Researcher: The starting design is a 77-residue minibinder against RamA, a DNA-binding transcriptional regulator from Enterobacterales.

Target sequence: MDIKKIRKEKINRLVVYEIMQWIDEHLEGPLKVEDVSAKAGYSKWHFQRMFKEVAGISLGRYIKLEKLRRACFLLENTDIPVIEVGFMLGFTSQQVFTRAMRTEMHHTPGAVRRNKPVMKKSSAIKSDES

Starting binder: NRAKLRKLYNEFFRYLREGNAEKVIEALREVLKRIETEYERDVLLETLRMASKRFSKDPEAYKEIKEIEYKLELAAQ

This is the structural model for those sequences.
């Protein structure tokens, strides 16, 4: 509504976009919401809200999806073992990694490794016969 | 050709983690010479973006990576 609010929203977008870039550079290993919020210089609660307002999805979900997208990329394009891909991206076990892949990418790591078509976003689950 | 691209990407990710910009750029140039399909081009583009972010503080490496990216984008027109 006023000039101060507009400037704050612009600053918030710049901060969030900078943090998204930082997340991309730190996807390997455990990357927790606490670490990202601390990097941004905000309280965890404040930054998560700010991030969701700018990005349209929660910070935690953004991190998870970016990790899984990187995992699919590695599985499709390299010979790095499935268990190593999971650990590289901070999953605590192959079982946790496989479940996340099935839930969010709709394919197991093994299926992606065998060069199944690249999974799109999960919103296309419902399909009636046409 | 697919097996050769996989080997190059194995090397790419190894050198990316090590921070060896020269070897990363060398691998990317070798991929550029070998890609044939739209999918292979999209994969190369994604790895170029990863490398740009990894070496964003190395101006010489960043410039070389962006030159490869630019060549790839022009070829798509």
């Amino acid at each position: 509504m006023d000039i101060k609010k507009i400037r704050k929203e612009k600053i918030n977008r710049l901060v969030v976009y900078e943090i998204m870039q930082w997340i991309d550079e730190h996807l390997e290993g455990p990357l927790k919401v606490e670490d990202v919020s601390a990097k941004a210089g905000y309280s965890k609660w404040h930054f998560q809200r700010m991030f969701k307002e700018v990005a349209g999805i929660s910070l935690g979900r953004y991190i998870k999806l970016e990790k899984l997208r990187r995992a699919c990329f590695l599985l499709e394009n390299t010979d790095i073992p499935v268990i190593e891909v999971g650990f590289m991206l901070g999953f605590t076990s192959q079982q946790v990694f496989t479940r996340a892949m099935r839930t969010e990418m709709h394919h197991t790591p093994g299926a992606v490794r065998r060069n199944k078509p690249v999974m799109k976003k999960s919103s296309a689950i419902k399909s009636d016969e046409s | 050709n697919r097996a050769k691209l996989r080997k190059l990407y194995n090397e790419f990710f190894r050198y990316l983690r090590e921070g060896n910009a020269e070897k990363v750029i060398e691998a990317l140039r070798e991929v550029l010479k070998r890609i044939e399909t739209e999918y292979e081009r999209d994969v190369l583009l994604e790895t170029l973006r990863m490398a740009s972010k990894r070496f964003s503080k190395d101006p010489e490496a960043y410039k070389e990576i962006k030159e490869i990216e630019y060549k790839l984008e022009l070829a798509a027109q």

How does it sit?

Modeller: It binds through helices 1 and 3. On helix 1, the binder's Arg6 and Asn10 hydrogen-bond to the target around its Asp79 loop, while Phe13 rests against target Phe73, Leu74 and Thr78. On helix 3, the binder's Val43, Glu46, Thr47 and Met50 surround target Phe73. All structures and binding changes here are computed, not measured.

Researcher: The first candidate changes the binder by R2V, R17E and E46D. Arg2 has no stable contact, Arg17 lies against target Glu28 and Met88, and Glu46 against target Phe73. Is it predicted to bind more strongly?

Modeller: No, it appears to bind far more weakly, with no reliable placement. Glu17 may be repelled by target Glu28, though the changes cannot be separated.

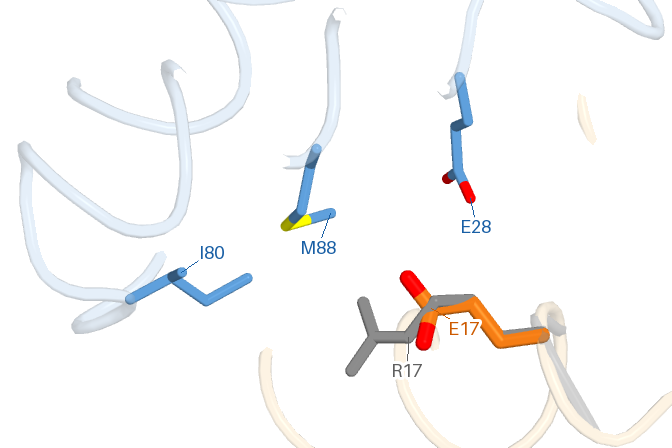
R17E overlaid on the earlier pose near target Glu28, Ile80 and Met88, with the old side chain gray, the new orange and target residues blue. The close-ups each come from a single predicted structure, whose polar contacts are dashed; the text counts only contacts that most of the models share.

Researcher: Does binding survive R2S alone, replacing that unengaged arginine?

Modeller: Yes, it is predicted to stay intact. Ser2 finds no lasting partner either, so the position probably matters little. The starting design stays.

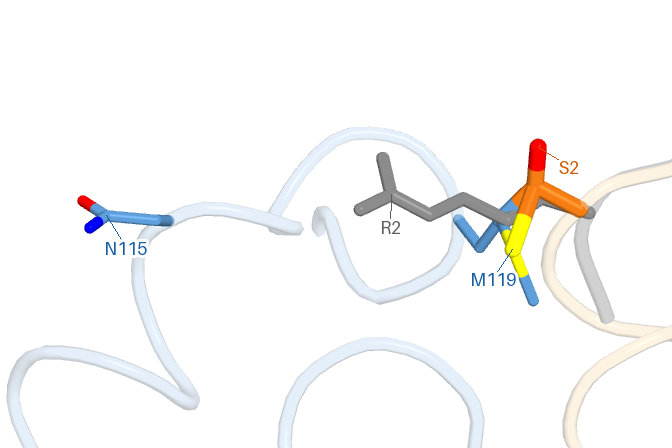
R2S with target Asn115 and Met119.

Researcher: Are R17E, T47N and K53D together an upgrade? The old residues touch target Glu28 and Met88, Phe73, and Glu25, respectively.

Modeller: No, they are a large predicted downgrade, and the pose is uncertain. Two new carboxylates would face target glutamates, so repulsion is plausible.

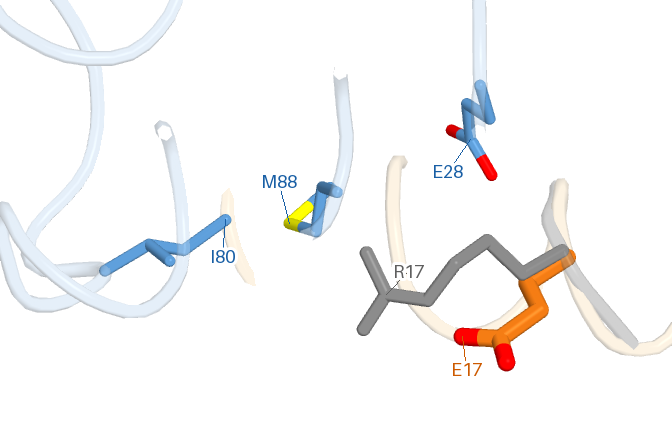
R17E overlaid on the earlier pose, with target Glu28, Ile80 and Met88.

Researcher: Binder Tyr9 only grazes target Asn77 and Thr78. Does Y9F improve recognition?

Modeller: No, predicted recognition worsens, and no dependable pose emerges. Only a hydroxyl is removed, so it may matter, but such faint contacts don't explain why.

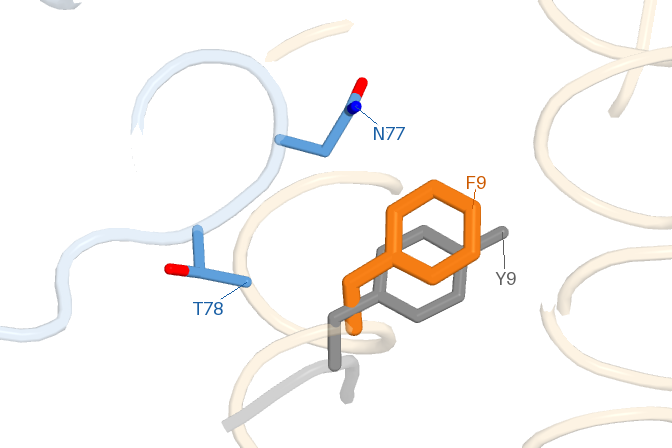
Y9F with target Asn77 and Thr78.

Researcher: Would R2K, F13Y and T47L tighten or loosen the grip? Arg2 is free, Phe13 meets target Phe73, Leu74 and Thr78, and Thr47 meets target Phe73.

Modeller: Loosen it greatly, by prediction, leaving the placement unclear. Tyr13 might push a hydroxyl into a largely nonpolar patch, but this candidate doesn't isolate that.

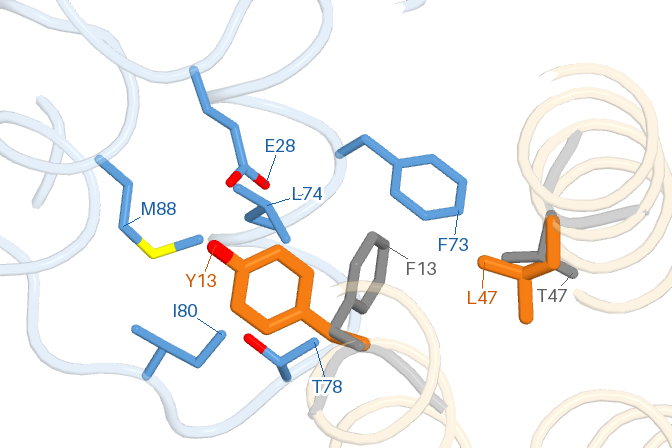
F13Y and T47L overlaid on the earlier pose, with target Phe73, Leu74, Thr78 and their neighbours.

Researcher: Should I prioritize Y39S, E46P and M50Q? Tyr39 hydrogen-bonds to target Glu76, Glu46 touches target Phe73, and Met50 touches target Arg70 and Phe73.

Modeller: No, deprioritize them; predicted binding falls sharply, without a trustworthy pose. Proline could distort helix 3, serine may not reach the target, and glutamine offers a more polar surface than methionine.

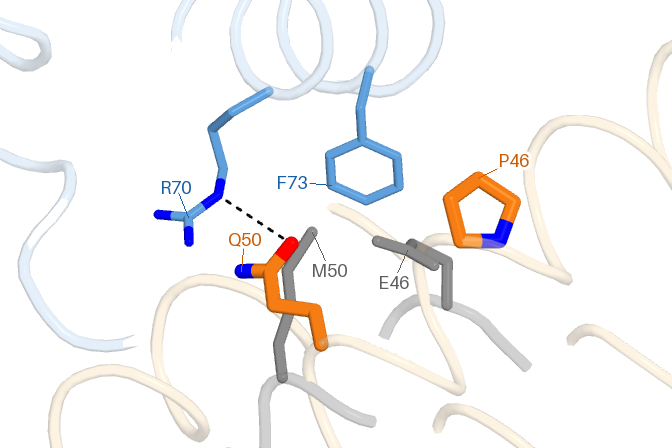
M50Q and E46P with target Arg70 and Phe73.

Researcher: Is a candidate with E40Q, K53A and S56K predicted to bind more strongly? Lys53 leans on target Glu25; Glu40 and the loop residue Ser56 make no regular contact.

Modeller: Yes, it appears to bind more strongly and becomes the best design so far. Gln40 stays unengaged, Ala53 still touches target Glu25, and Lys56 forms a salt bridge with that glutamate. Binder Arg49 also pairs with target Asp24, although binder Glu46 now sits near that like charge. The new salt bridges probably help, but the changes share the credit.

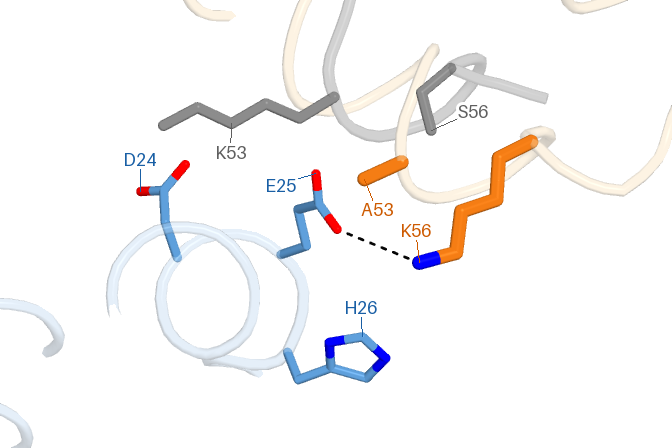
K53A and S56K with target Asp24, Glu25 and His26.

Researcher: Does that design's binding survive N10D, R49H and K56G? Asn10 hydrogen-bonds to target Asp79 and its backbone, while Arg49 and Lys56 pair with target Asp24 and Glu25.

Modeller: No, it is predicted to weaken severely, and the pose is unresolved. The changes probably remove both salt bridges while setting an acid against target Asp79.

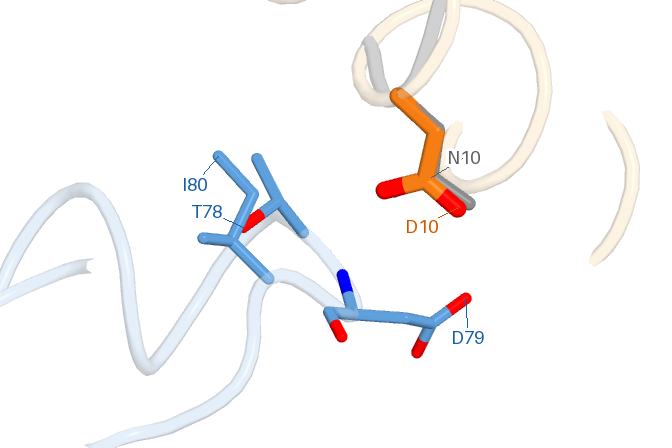
N10D overlaid on the earlier pose, with target Thr78, Asp79 and Ile80.

Researcher: Is Y9Q an upgrade, where Tyr9 brushes target Asn77 and Thr78?

Modeller: No, it's a predicted downgrade. Gln9 brushes the same residues, while binder Arg6 and Asn10 gain contact with target Asp79 and Thr78, respectively. That doesn't explain the loss. Since phenylalanine also fares worse, both the ring and the hydroxyl may be useful.

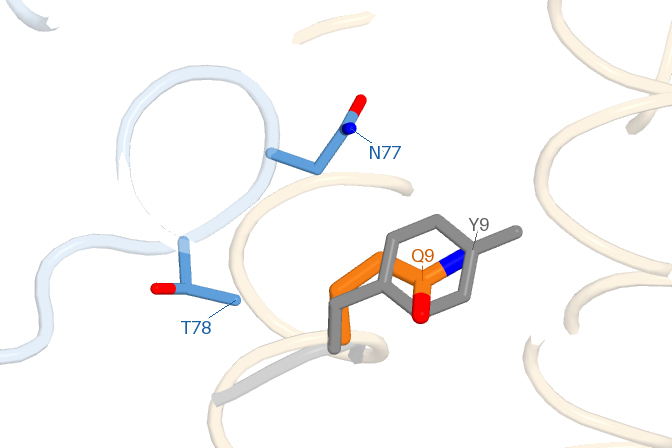
Y9Q with target Asn77 and Thr78.

Researcher: Does N10K, replacing the asparagine bonded to target Asp79, improve recognition?

Modeller: No, predicted recognition worsens greatly, with no convincing placement. Opposite charges look attractive, but lysine is probably too long to reproduce the close hydrogen bond to the target backbone.

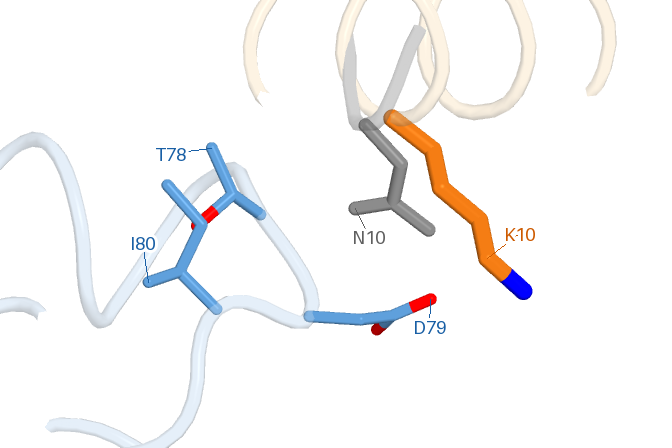
N10K with target Thr78, Asp79 and Ile80.

Researcher: Would R6Y, N10L and Y39L tighten or loosen the grip? Arg6 bonds to the backbone of target Glu76 and Thr78 and pairs with Asp79. Asn10 also holds target Asp79, and Tyr39 now hydrogen-bonds to target Asn77.

Modeller: The prediction is a far looser grip and an uncertain pose. Leucine side chains cannot hydrogen-bond and tyrosine lacks arginine's charge, so much of this polar network is presumably lost.

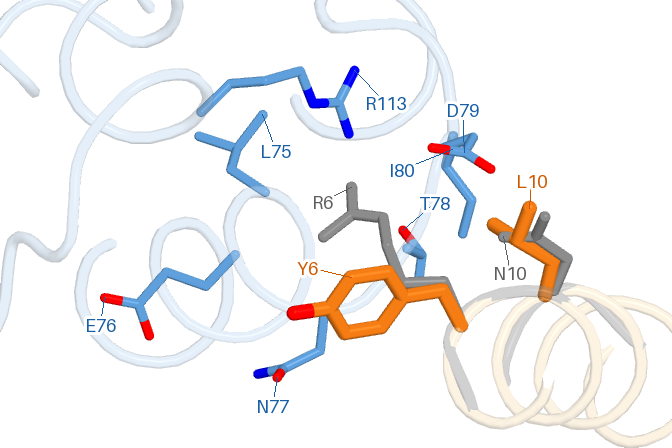
R6Y and N10L overlaid on the earlier pose, with target Leu75 through Ile80 and Arg113.

Researcher: Should I prioritize Y9F, Y39F and R49V? Tyr9 skims target Asn77 and Thr78, Tyr39 bonds to target Asn77, and Arg49 pairs with target Asp24.

Modeller: No, expected binding falls steeply, and the placement is unreliable. Y9F is already unfavorable alone in the starting design, and the other changes remove groups that supply a hydrogen bond and a salt bridge.

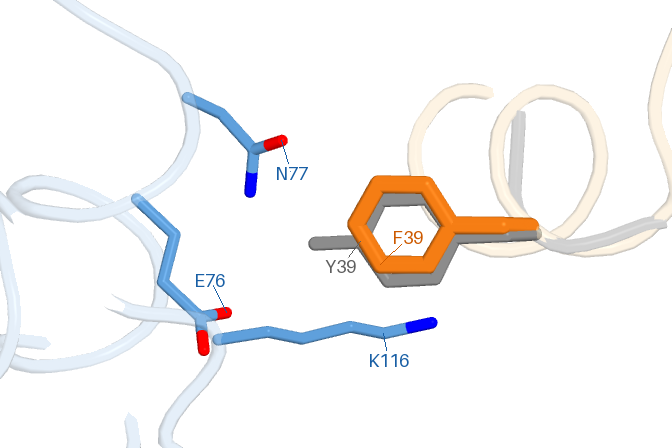
Y39F overlaid on the earlier pose, with target Glu76, Asn77 and Lys116.

Researcher: Is N10T predicted to bind more strongly? Asn10 lies against target Asp79, bonding to both its side chain and backbone.

Modeller: Yes, it appears to bind far more strongly and becomes the best design so far. Thr10 keeps only the backbone hydrogen bond. Binder Phe13 loses a contact with target Ile80, and binder Glu46 is no longer close to target Asp24. A compact hydroxyl side chain may fit better, and repulsion may ease, but the contacts don't fully explain so large a gain.

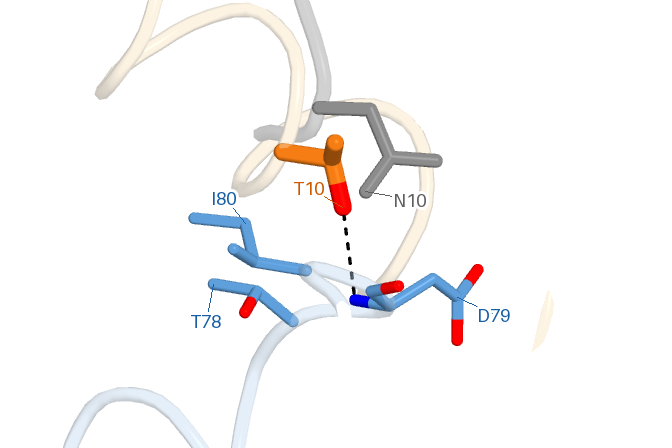
N10T with target Thr78, Asp79 and Ile80.

Researcher: Does binding survive K4I, L16K and Y39R? Lys4 and Leu16 have no lasting target partner, and Tyr39 bonds to target Asn77.

Modeller: No, it weakens heavily in the prediction, with no settled pose. Losing the tyrosine's hydrogen bond is a possible cause, although it isn't tested alone.

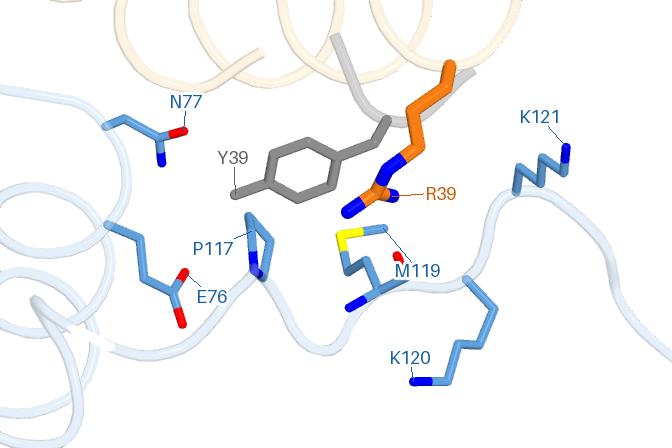
Y39R overlaid on the earlier pose, with target Glu76, Asn77, Pro117 and nearby residues.

Researcher: Binder Arg14 makes no consistent target contact. Is R14Y an upgrade?

Modeller: No, it's a predicted sideways move and isn't kept. Tyr14 rests against target Glu84 and hydrogen-bonds to it, while binder Arg17 pairs with target Glu28. Giving up a positive charge near an acidic surface may offset those additions.

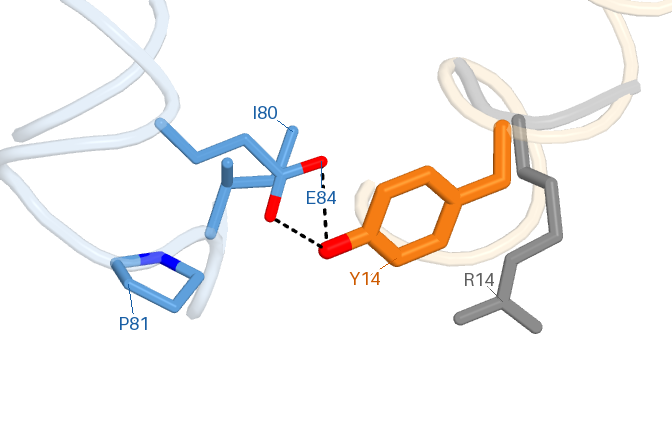
R14Y with target Ile80, Pro81 and Glu84.

Researcher: Do L5G, R6E and Y39I improve recognition? Leu5 grazes target Asn77, Tyr39 bonds to it, and Arg6 holds target Asp79 and the nearby backbone.

Modeller: No, predicted recognition is far worse, and the pose is doubtful. Glu6 would probably repel target Asp79 and cannot donate arginine's hydrogen bonds. Glycine may also destabilize helix 1, and isoleucine lacks tyrosine's hydroxyl.

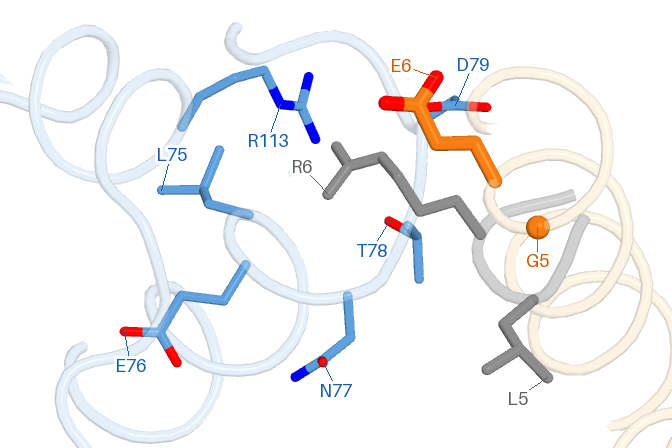
R6E and L5G overlaid on the earlier pose, with target Leu75 through Asp79 and Arg113.

Researcher: Would R14Y, L16K and T47L tighten or loosen the grip? Arg14 and Leu16 are unengaged, and Thr47 touches target Phe73.

Modeller: They are predicted to tighten it, giving a new best design so far. Tyr14 lies against target Ile80 and Glu84, bonding to the latter. Lys16 forms a salt bridge with target Glu28, and Leu47 keeps the contact with target Phe73. Binder Arg6 adds contacts, including a bond to the backbone of target Leu75.

R14Y alone is neutral, so the gain probably needs the lysine's charge, the leucine's nonpolar surface or the combination. Both L16K and T47L also appear in much poorer candidates, so a group's result doesn't settle each member's worth.

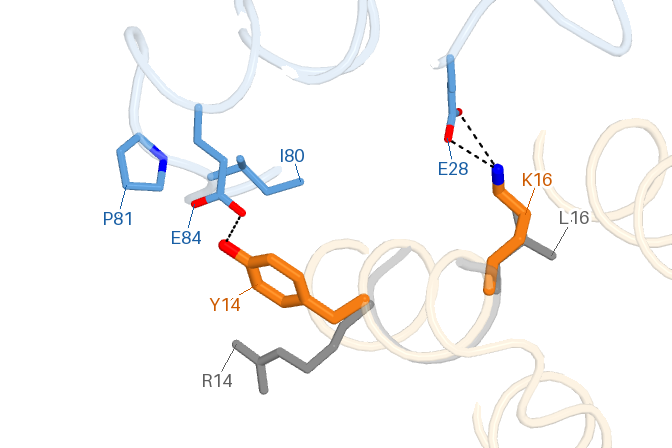
R14Y and L16K with target Glu28, Ile80, Pro81 and Glu84.

Researcher: Should I prioritize T10V? Thr10 hydrogen-bonds to the backbone of target Asp79.

Modeller: No, predicted binding drops sharply, with no credible pose. Valine has nearly threonine's shape but a methyl in place of the hydroxyl, which strongly suggests that the hydrogen bond matters.

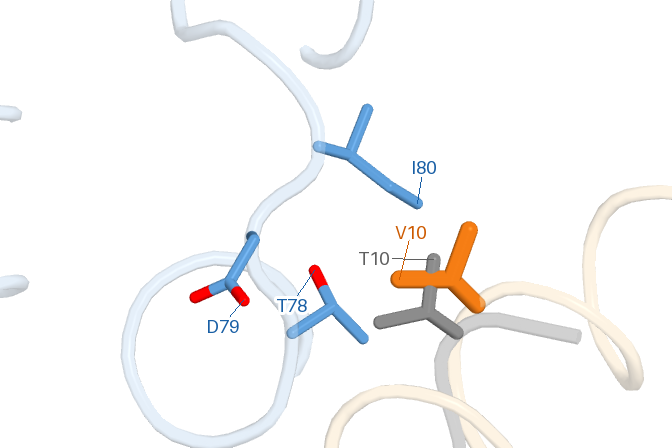
T10V with target Thr78, Asp79 and Ile80.

Researcher: Is a candidate with R17E, E46L and R49H predicted to bind more strongly? Arg17 now pairs with target Glu84 and touches Met88, Glu46 touches target Phe73, and Arg49 pairs with target Asp24.

Modeller: No, it appears to bind far more weakly. Leu46 still meets target Phe73, but Glu17 and His49 disengage. Binder Arg6 loses its bond to target Leu75, and binder Met50 leaves target Phe73. The lost salt bridges are a likely cause.

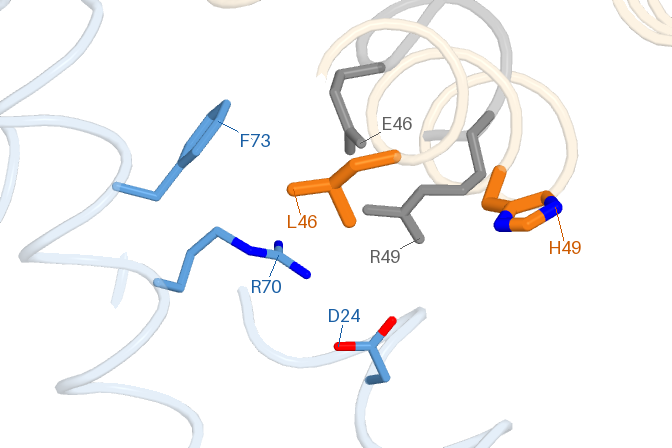
R49H and E46L with target Asp24, Arg70 and Phe73.

Researcher: Which design is best overall?

Modeller: The one carrying N10T, R14Y, L16K, E40Q, T47L, K53A and S56K. It is predicted to bind far better than the start, and its modelled interface is confident.

Final binder: NRAKLRKLYTEFFYYKREGNAEKVIEALREVLKRIETEYQRDVLLELLRMASARFKKDPEAYKEIKEIEYKLELAAQ

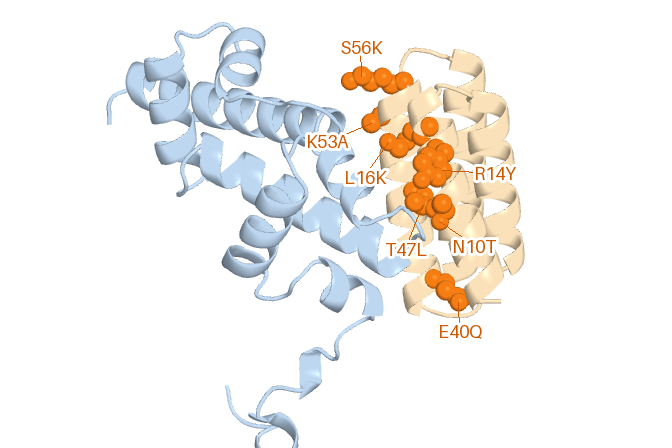
The final complex, with the target pale blue, the binder pale orange and side chains that differ from the start as orange spheres.

Researcher: What does this target want from a binder?

Modeller: The predictions favor a small, neutral hydrogen-bonding side chain at binder position 10, against the backbone of target Asp79, with threonine the best tried. Tyrosine is preferred at position 9. Those preferences rest on single changes.

The rest comes from contacts and grouped changes, so it is less certain. Binder Arg6 and Tyr39 supply hydrogen bonds around target Leu75 to Asp79. Binder Phe13, Val43, Leu47 and Met50 give target Phe73 a nonpolar surround. Positive side chains at binder positions 16, 17, 49 and 56 match target Glu28, Glu84, Asp24 and Glu25, respectively.

The predictions argue against acids at binder positions 6, 10, 17 and 53, proline within helix 3, and a long or purely nonpolar side chain at position 10.